# Fitting a nanobody to an Actinomadura DUF4829 protein

How can a binder engage an acidic loop and the largely nonpolar strand surface beside it? Carboxylates resist leaving water without polar partners, while nonpolar groups suit close packing. The DUF4829 domain-containing protein from Actinomadura presents both demands. All structures and binding effects described here come from prediction, not measurement.

Target sequence: MSQAAVQVMWTVDAAIDRGQGDAYRRARPFLTPEYAARSDAQPLGAVPSAWRDHRAYARVRLAPQTPEDGVPPDNARTAHRQWEVTVTPVGRDGWKGPSTRAVAFVTLTRGAGDAWRVSGVTTA

Starting nanobody (VHH): QVQLVESGGGLVQAEGSLRLSCLVSGDVPSLYLLGWYRQAPGKQREFVARIFSDGVTYYADSVRGRFTISKDNSKKTLYLQMGSLQPEDTAVYYCRLRTVRVYWGQGTQVTVSS

Modelled complex:
Amino acid sequence: MSQAAVQVMWTVDAAIDRGQGDAYRRARPFLTPEYAARSDAQPLGAVPSAWRDHRAYARVRLAPQTPEDGVPPDNARTAHRQWEVTVTPVGRDGWKGPSTRAVAFVTLTRGAGDAWRVSGVTTA
Amino acid sequence: QVQLVESGGGLVQAEGSLRLSCLVSGDVPSLYLLGWYRQAPGKQREFVARIFSDGVTYYADSVRGRFTISKDNSKKTLYLQMGSLQPEDTAVYYCRLRTVRVYWGQGTQVTVSS
């Protein structure tokens, strides 16, 4: 669940997206309704001009990490996941931009319908 | 390279207050996690508080309501406002920066006397 959500959230395509916010909206099926509404209010990065110049899209690689110290252990209603996110821009003209890395901190919540949903993502 | 320098530690009476500072210098990415950890003699280092670059905060239960983490982006400084201090808060307090790597400061001693 969290891997798929994070994959979608970071998969930005300069040919169709104005920024990461468009990628987040594609991830809405993975999100709680509350988080989906709140995430629209968060400032997210715009597509860099270099990506637009090359019609670039993100190649995203995810690696799981041990959660930060002090993160509560998983229980029946809440889980925490941490992902290293590596994004390599690939231009449709053959350009390859520098890779960037980030860490995604994901909270998952299990609602009354027993479905796990992403209820929060913070990034470092 | 990244450097973290803590200051503001010292001796304080129980129920007193202290404000710790951590100056962050070097090539720091725009997205990060800053935090405070502490280690009392003979104990493992424990989480105290953290703040993300977007302002989201978390606290250990033992300090919630007494401590406040904050940052000043223009000064590249992380703060920990500690109130209602008790002898069990005595420890070396460490500043921690999390990007894709982890950086630690050298720590500042806080001693709370009864």

Numbering is sequential along each chain, without an antibody scheme. Each candidate carries substitutions in the template, the best nanobody so far, and is compared with it. Residues belong to the nanobody unless marked as the target's.

## The CDRs across the loop and strands

Problem: What do L to N at position 31, T to I at 57 and R to D at 98 do?

Solution: Predicted binding is greatly reduced, and no reliable pose emerges. In the template, CDR3's R98 hydrogen-bonds to target Q65 and forms a salt bridge with target E68. Aspartate plausibly repels that glutamate, though losing L31's packing on target T123 and A124 may also matter.

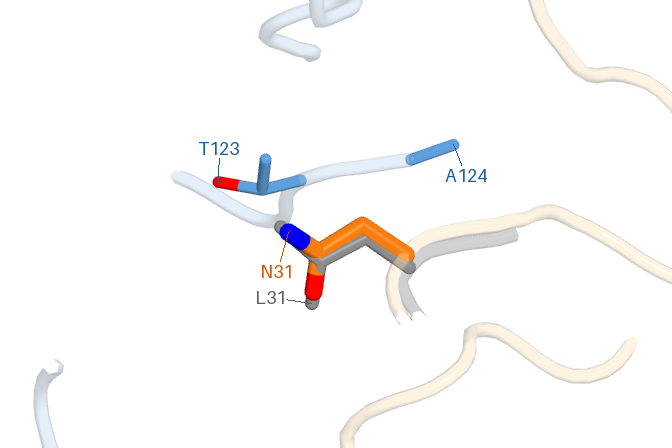
L to N at position 31, overlaid on the template's pose near target T123 and A124, with the old side chain gray, the new orange and target residues blue. Dashes in these pictures mark polar contacts in a single prediction; the description keeps to bonds found in a majority of the models.

Problem: How about L to S at position 33, F to L at 52 and R to F at 98?

Solution: Predicted binding is again greatly reduced, with the placement uncertain. L33 in CDR1 and F52 in CDR2 both rest against target F105 in the template. Shrinking them while removing a positive charge may weaken two regions at once.

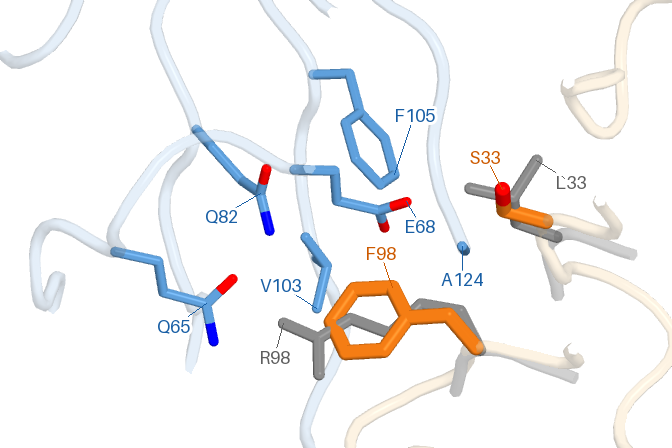
R to F at position 98 and L to S at 33, with target E68 and F105.

Problem: What follows from F to S at position 52 and S to D at 53?

Solution: Predicted binding is reduced, without a dependable pose. S53 has no consistent contact to lose, so suspicion falls on removing the ring that covers target F105 and T122.

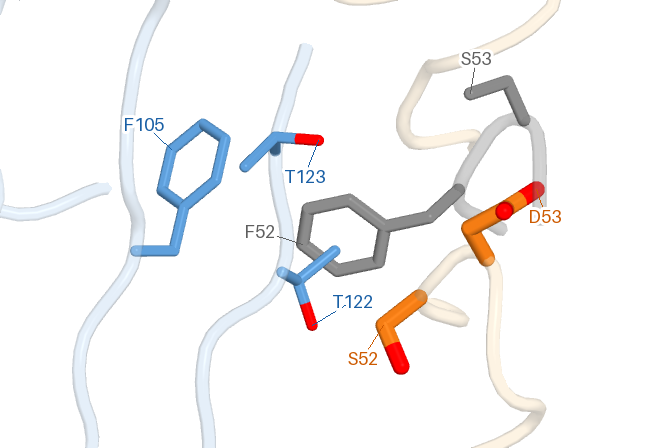
F to S at position 52 and S to D at 53, with target F105, T122 and T123.

Problem: And F to Y at position 52 alone?

Solution: Predicted binding is improved, and this candidate becomes the template. Tyrosine keeps the packing on target F105 and T122, while L31 loses target A124. The hydroxyl may suit a partly exposed edge, but no new hydrogen bond explains the gain.

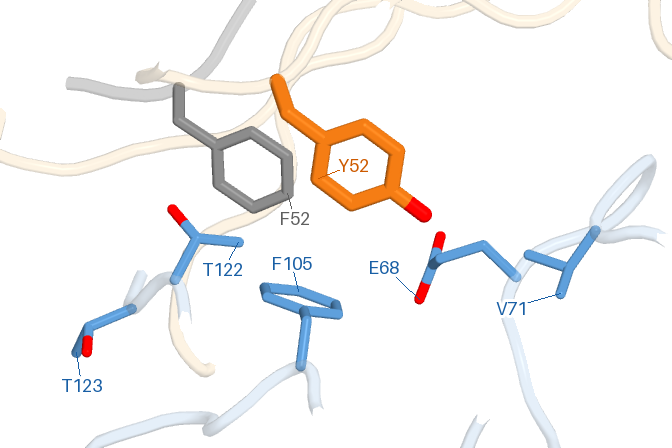
F to Y at position 52, with target F105 and T122.

## Around target E68 and F105

Problem: What comes of Y to D at position 32, R to K at 96 and R to Y at 98?

Solution: This candidate's predicted binding is greatly reduced, and its pose is unresolved. Both template arginines pair with target E68. Removing one positive charge, shortening the other side chain and adding an acid probably suits this acidic site poorly.

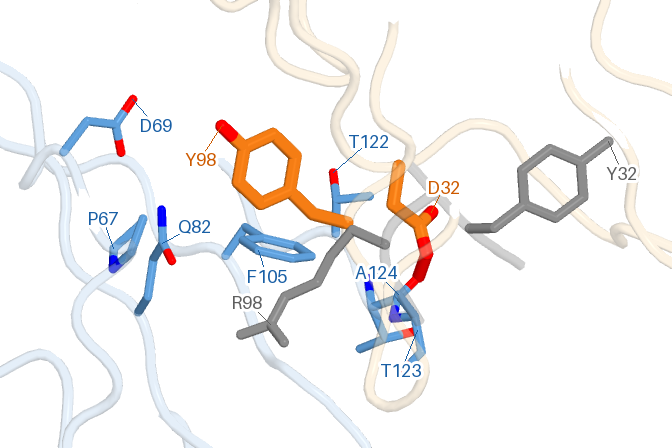
R to Y at position 98 and Y to D at 32, with target D69, F105 and T123.

Problem: How do Y to I at position 32, Y to V at 52 and R to K at 96 fare?

Solution: Predicted binding is reduced. K96 keeps the salt bridge to target E68, and I32 gains packing on target F105 and T122 through A124. However, V52 only grazes target T122 and L31 loses target T123, losses that may outweigh the gains.

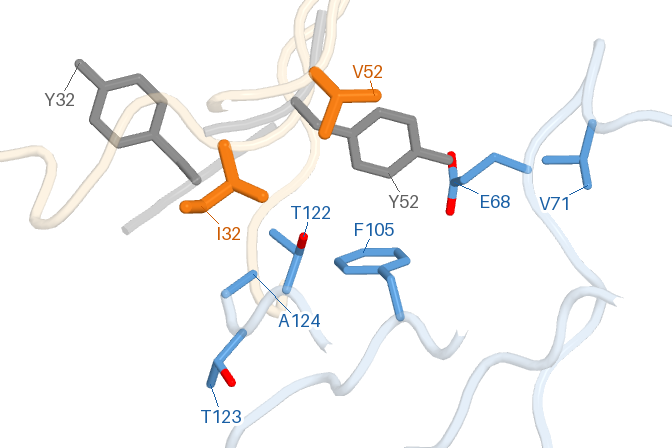
Y to I at position 32 and Y to V at 52, with target F105 and T122.

Problem: What about L to N at position 31, Y to E at 52 and S to D at 53?

Solution: Predicted binding is essentially unchanged. Packing fades at positions 31 and 52, but Y58 in CDR2 settles against target G70 and V71. That loop contact may compensate, so the ring at 52 appears dispensable in some settings.

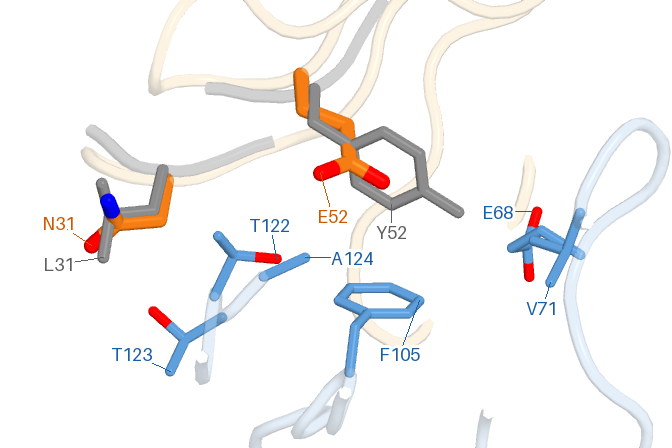
Y to E at position 52 and L to N at 31, with target V71, F105 and T123.

Problem: Does D to N at position 54 make a difference?

Solution: Predicted binding stays about the same. Acid and amide both only brush target T122, and Y52 loses its packing there. This charge alone seems to matter little.

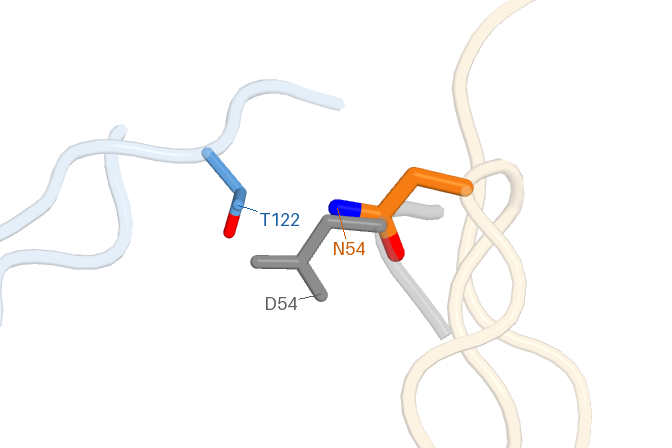
D to N at position 54, with target T122.

Problem: What is the effect of L to F at position 33, Y to F at 52 and T to V at 99?

Solution: Predicted binding is reduced, leaving no trustworthy pose. The candidate reverses the earlier tyrosine gain, and F33 may crowd the space where leucine meets target E68 and F105.

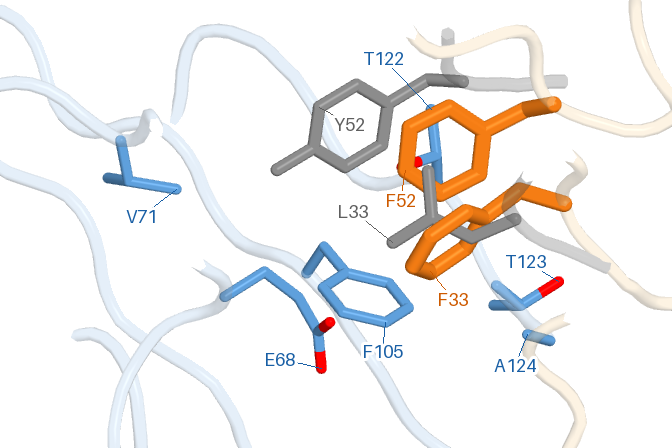
Y to F at position 52 and L to F at 33, with target E68 and F105.

Problem: What if D to N at position 54 accompanies R to K at 98?

Solution: Predicted binding is improved, and both substitutions enter the template. K98 trades arginine's polar bonds for packing on target E68 and F105, while S53 gains a hydrogen bond to the backbone of target T123. Since N54 alone is neutral, lysine probably drives the gain, perhaps with its help.

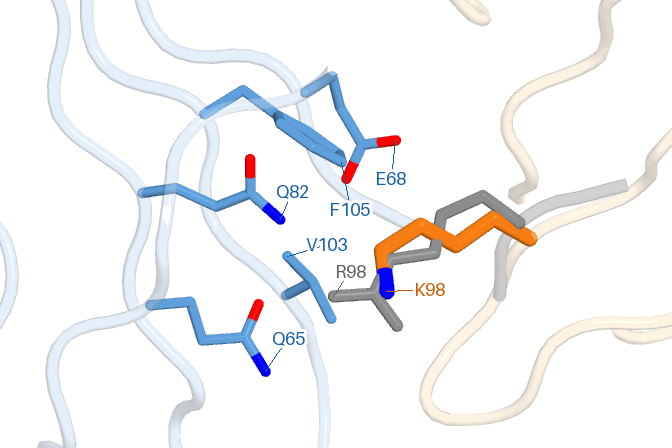
R to K at position 98, with target Q65, E68 and F105.

## The target's terminal strand and its neighbors

Problem: Where do L to R at position 31, R to T at 50 and R to N at 101 lead?

Solution: With predicted binding improved, all three carry forward. R31 still lies against target T123, and N101 skims target R101. T50 gives up arginine's packing on target E68 and hydrogen bond to target D69's backbone, while Y58 gains target G70. A smaller residue at 50 may let the loop approach, but no substitution is isolated.

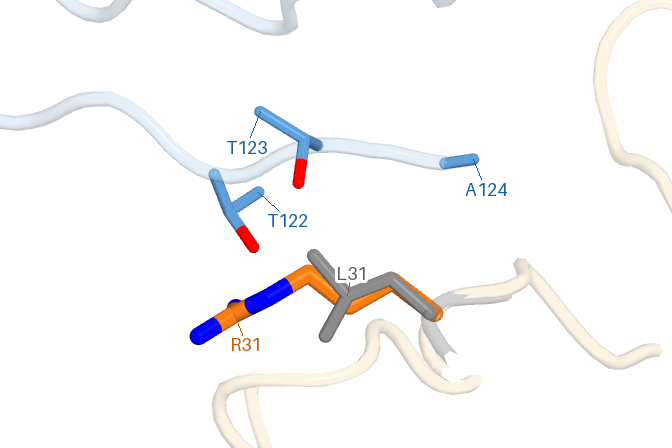
L to R at position 31, with target T122, T123 and A124.

Problem: How does the template take R to N at position 31, Y to F at 52 and K to F at 98?

Solution: Predicted binding is greatly reduced. N31 hydrogen-bonds to target T123 and F98 packs against target E68, V103 and F105, but F52 loses target T122. The added packing may poorly replace a positive charge beside the glutamate.

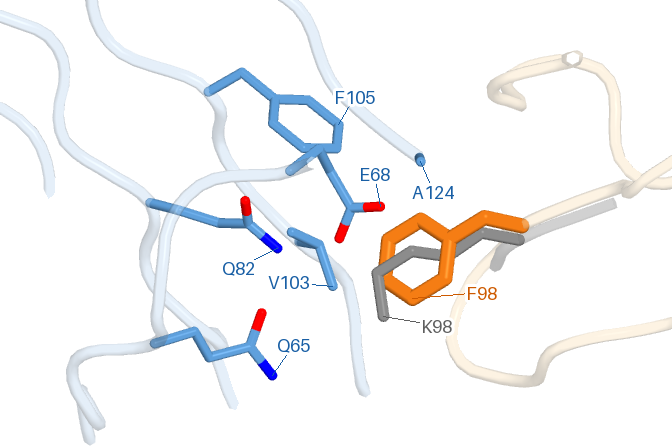
K to F at position 98, with target E68, V103 and F105.

Problem: What does T to H at position 99 do?

Solution: Predicted binding is effectively unchanged. Histidine leans on target A124, which threonine only brushes, but this contact at the chain's end seems worth little.

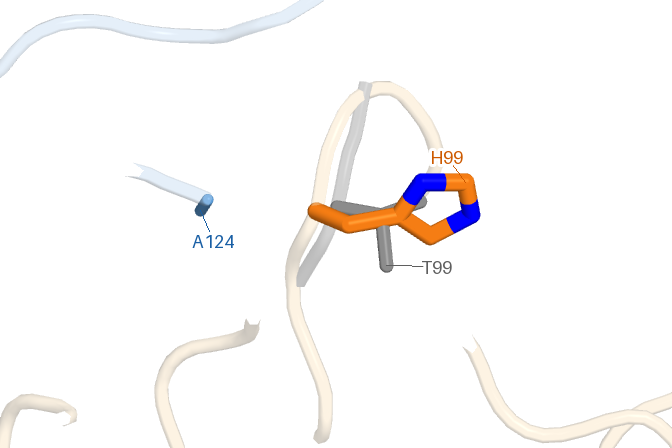
T to H at position 99, with target A124.

Problem: What results from R to K at position 31, Y to I at 32 and S to A at 53?

Solution: Predicted binding is improved, making this the template. All three new residues touch the terminal strand only lightly. S53's hydrogen bond, by now to target T122, disappears, and N54's backbone bonds to that residue instead. CDR2 may therefore sit more favorably.

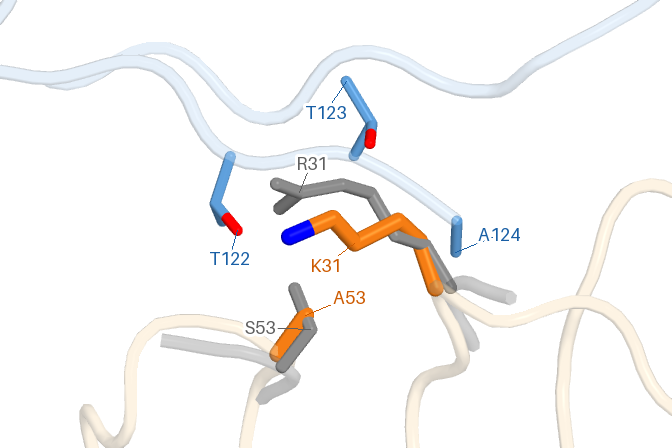
R to K at position 31 and S to A at 53, with target T122, T123 and A124.

## Between the acidic loop and the sheet

Problem: What happens with K to F at position 31, L to F at 33 and K to R at 98?

Solution: Predicted binding is greatly reduced. R98 keeps the salt bridge that K98 now makes with target E68 and adds a hydrogen bond to target Q65. F33 reaches target V71, yet N54 loses its hydrogen bond and packing with target T122. The bulkier residues may displace CDR2.

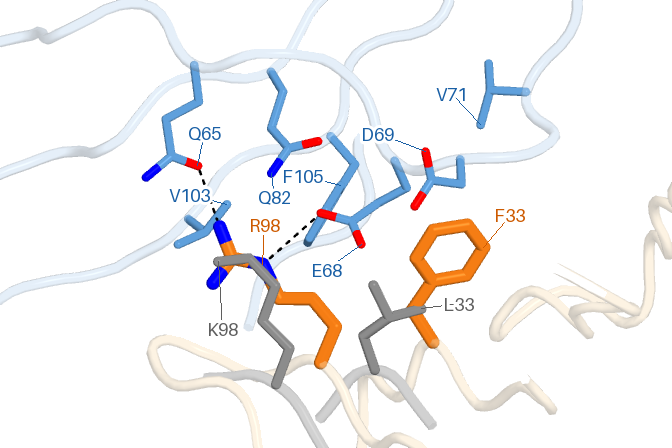
K to R at position 98 and L to F at 33, with target Q65, E68, V71 and F105.

Problem: What about T to I at position 99?

Solution: Predicted binding is reduced. Both residues merely graze target V103 and A124, so the contacts do not explain the loss.

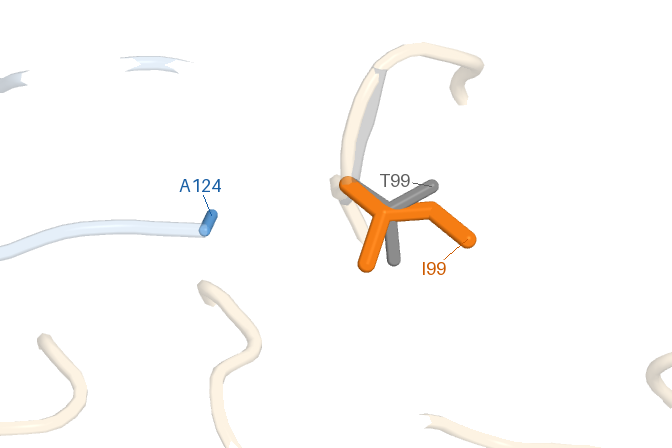
T to I at position 99, with target A124.

Problem: How do K to R at position 31, Y to L at 52 and Y to R at 58 fare?

Solution: Together they leave predicted binding greatly reduced. R58 keeps tyrosine's packing on target G70 through P72 and hydrogen-bonds to target G70's backbone, while R31 rests on target T123. But L52 makes no lasting contact, and N54's hydrogen bond and K98's salt bridge vanish, suggesting a wider loss of fit.

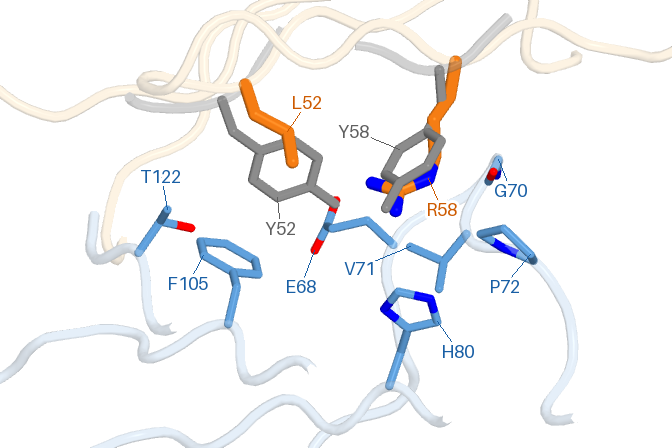
Y to R at position 58 and Y to L at 52, with target G70, V71, P72 and F105.

Problem: What follows from L to E at position 33, T to L at 50 and N to I at 54?

Solution: Predicted binding is greatly reduced, with no credible pose. E33 would put an acid against target E68 and F105, a likely mismatch. Extra bulk near target D69 or disturbed contact with target T122 could also contribute.

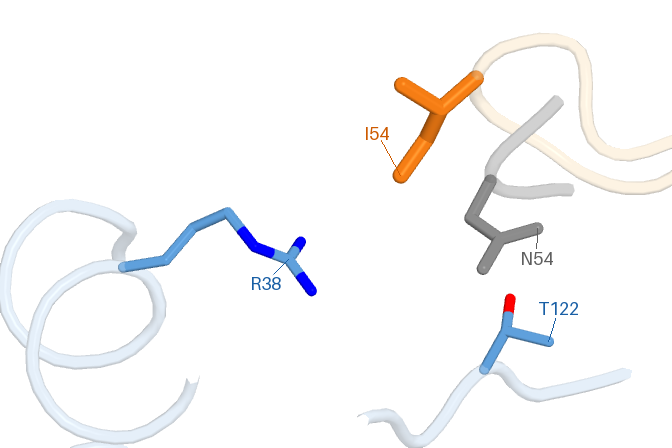
N to I at position 54, overlaid on the template's pose near target R38 and T122.

## What this target wants

The best design carries K31, I32, T50, Y52, A53, N54, K98 and N101. Its modelled interface is confident, and predicted binding is greatly improved over the start.

Final sequence: QVQLVESGGGLVQAEGSLRLSCLVSGDVPSKILLGWYRQAPGKQREFVATIYANGVTYYADSVRGRFTISKDNSKKTLYLQMGSLQPEDTAVYYCRLKTVNVYWGQGTQVTVSS

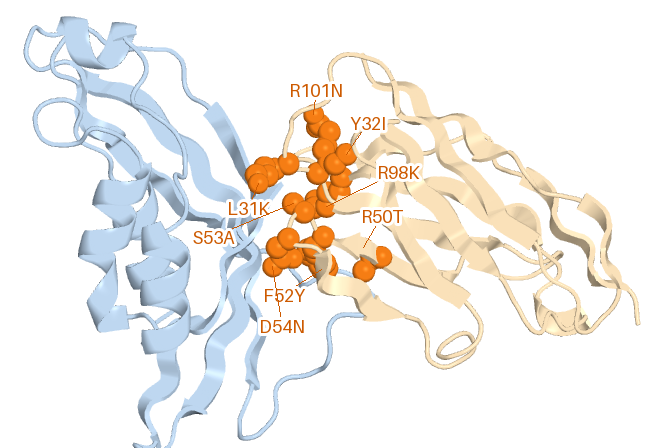
The final complex, with the target pale blue, the nanobody pale orange and side chains that differ from the start as orange spheres.

The predictions favor positive charges at target E68, supplied by R96 and K98, with L33 and Y52 covering target F105. Y52 also packs on target T122, where N54 adds a backbone hydrogen bond. Aromatic residues line the target loop: framework Y37 hydrogen-bonds to D69, framework F47 meets D69 and G70, and Y58 spans G70 through P72. V100 rests on target R101 and A102. Of these, Y37, F47 and V100 are untested by substitution.

The predictions disfavor acidic or aromatic residues at 98, replacing L33, isoleucine at 99 and, usually, smaller residues at 52. Most of this evidence comes from combined substitutions. Extra contacts repeatedly fail to improve predicted binding when the charge pairing at target E68 or the fit against target T122 is lost.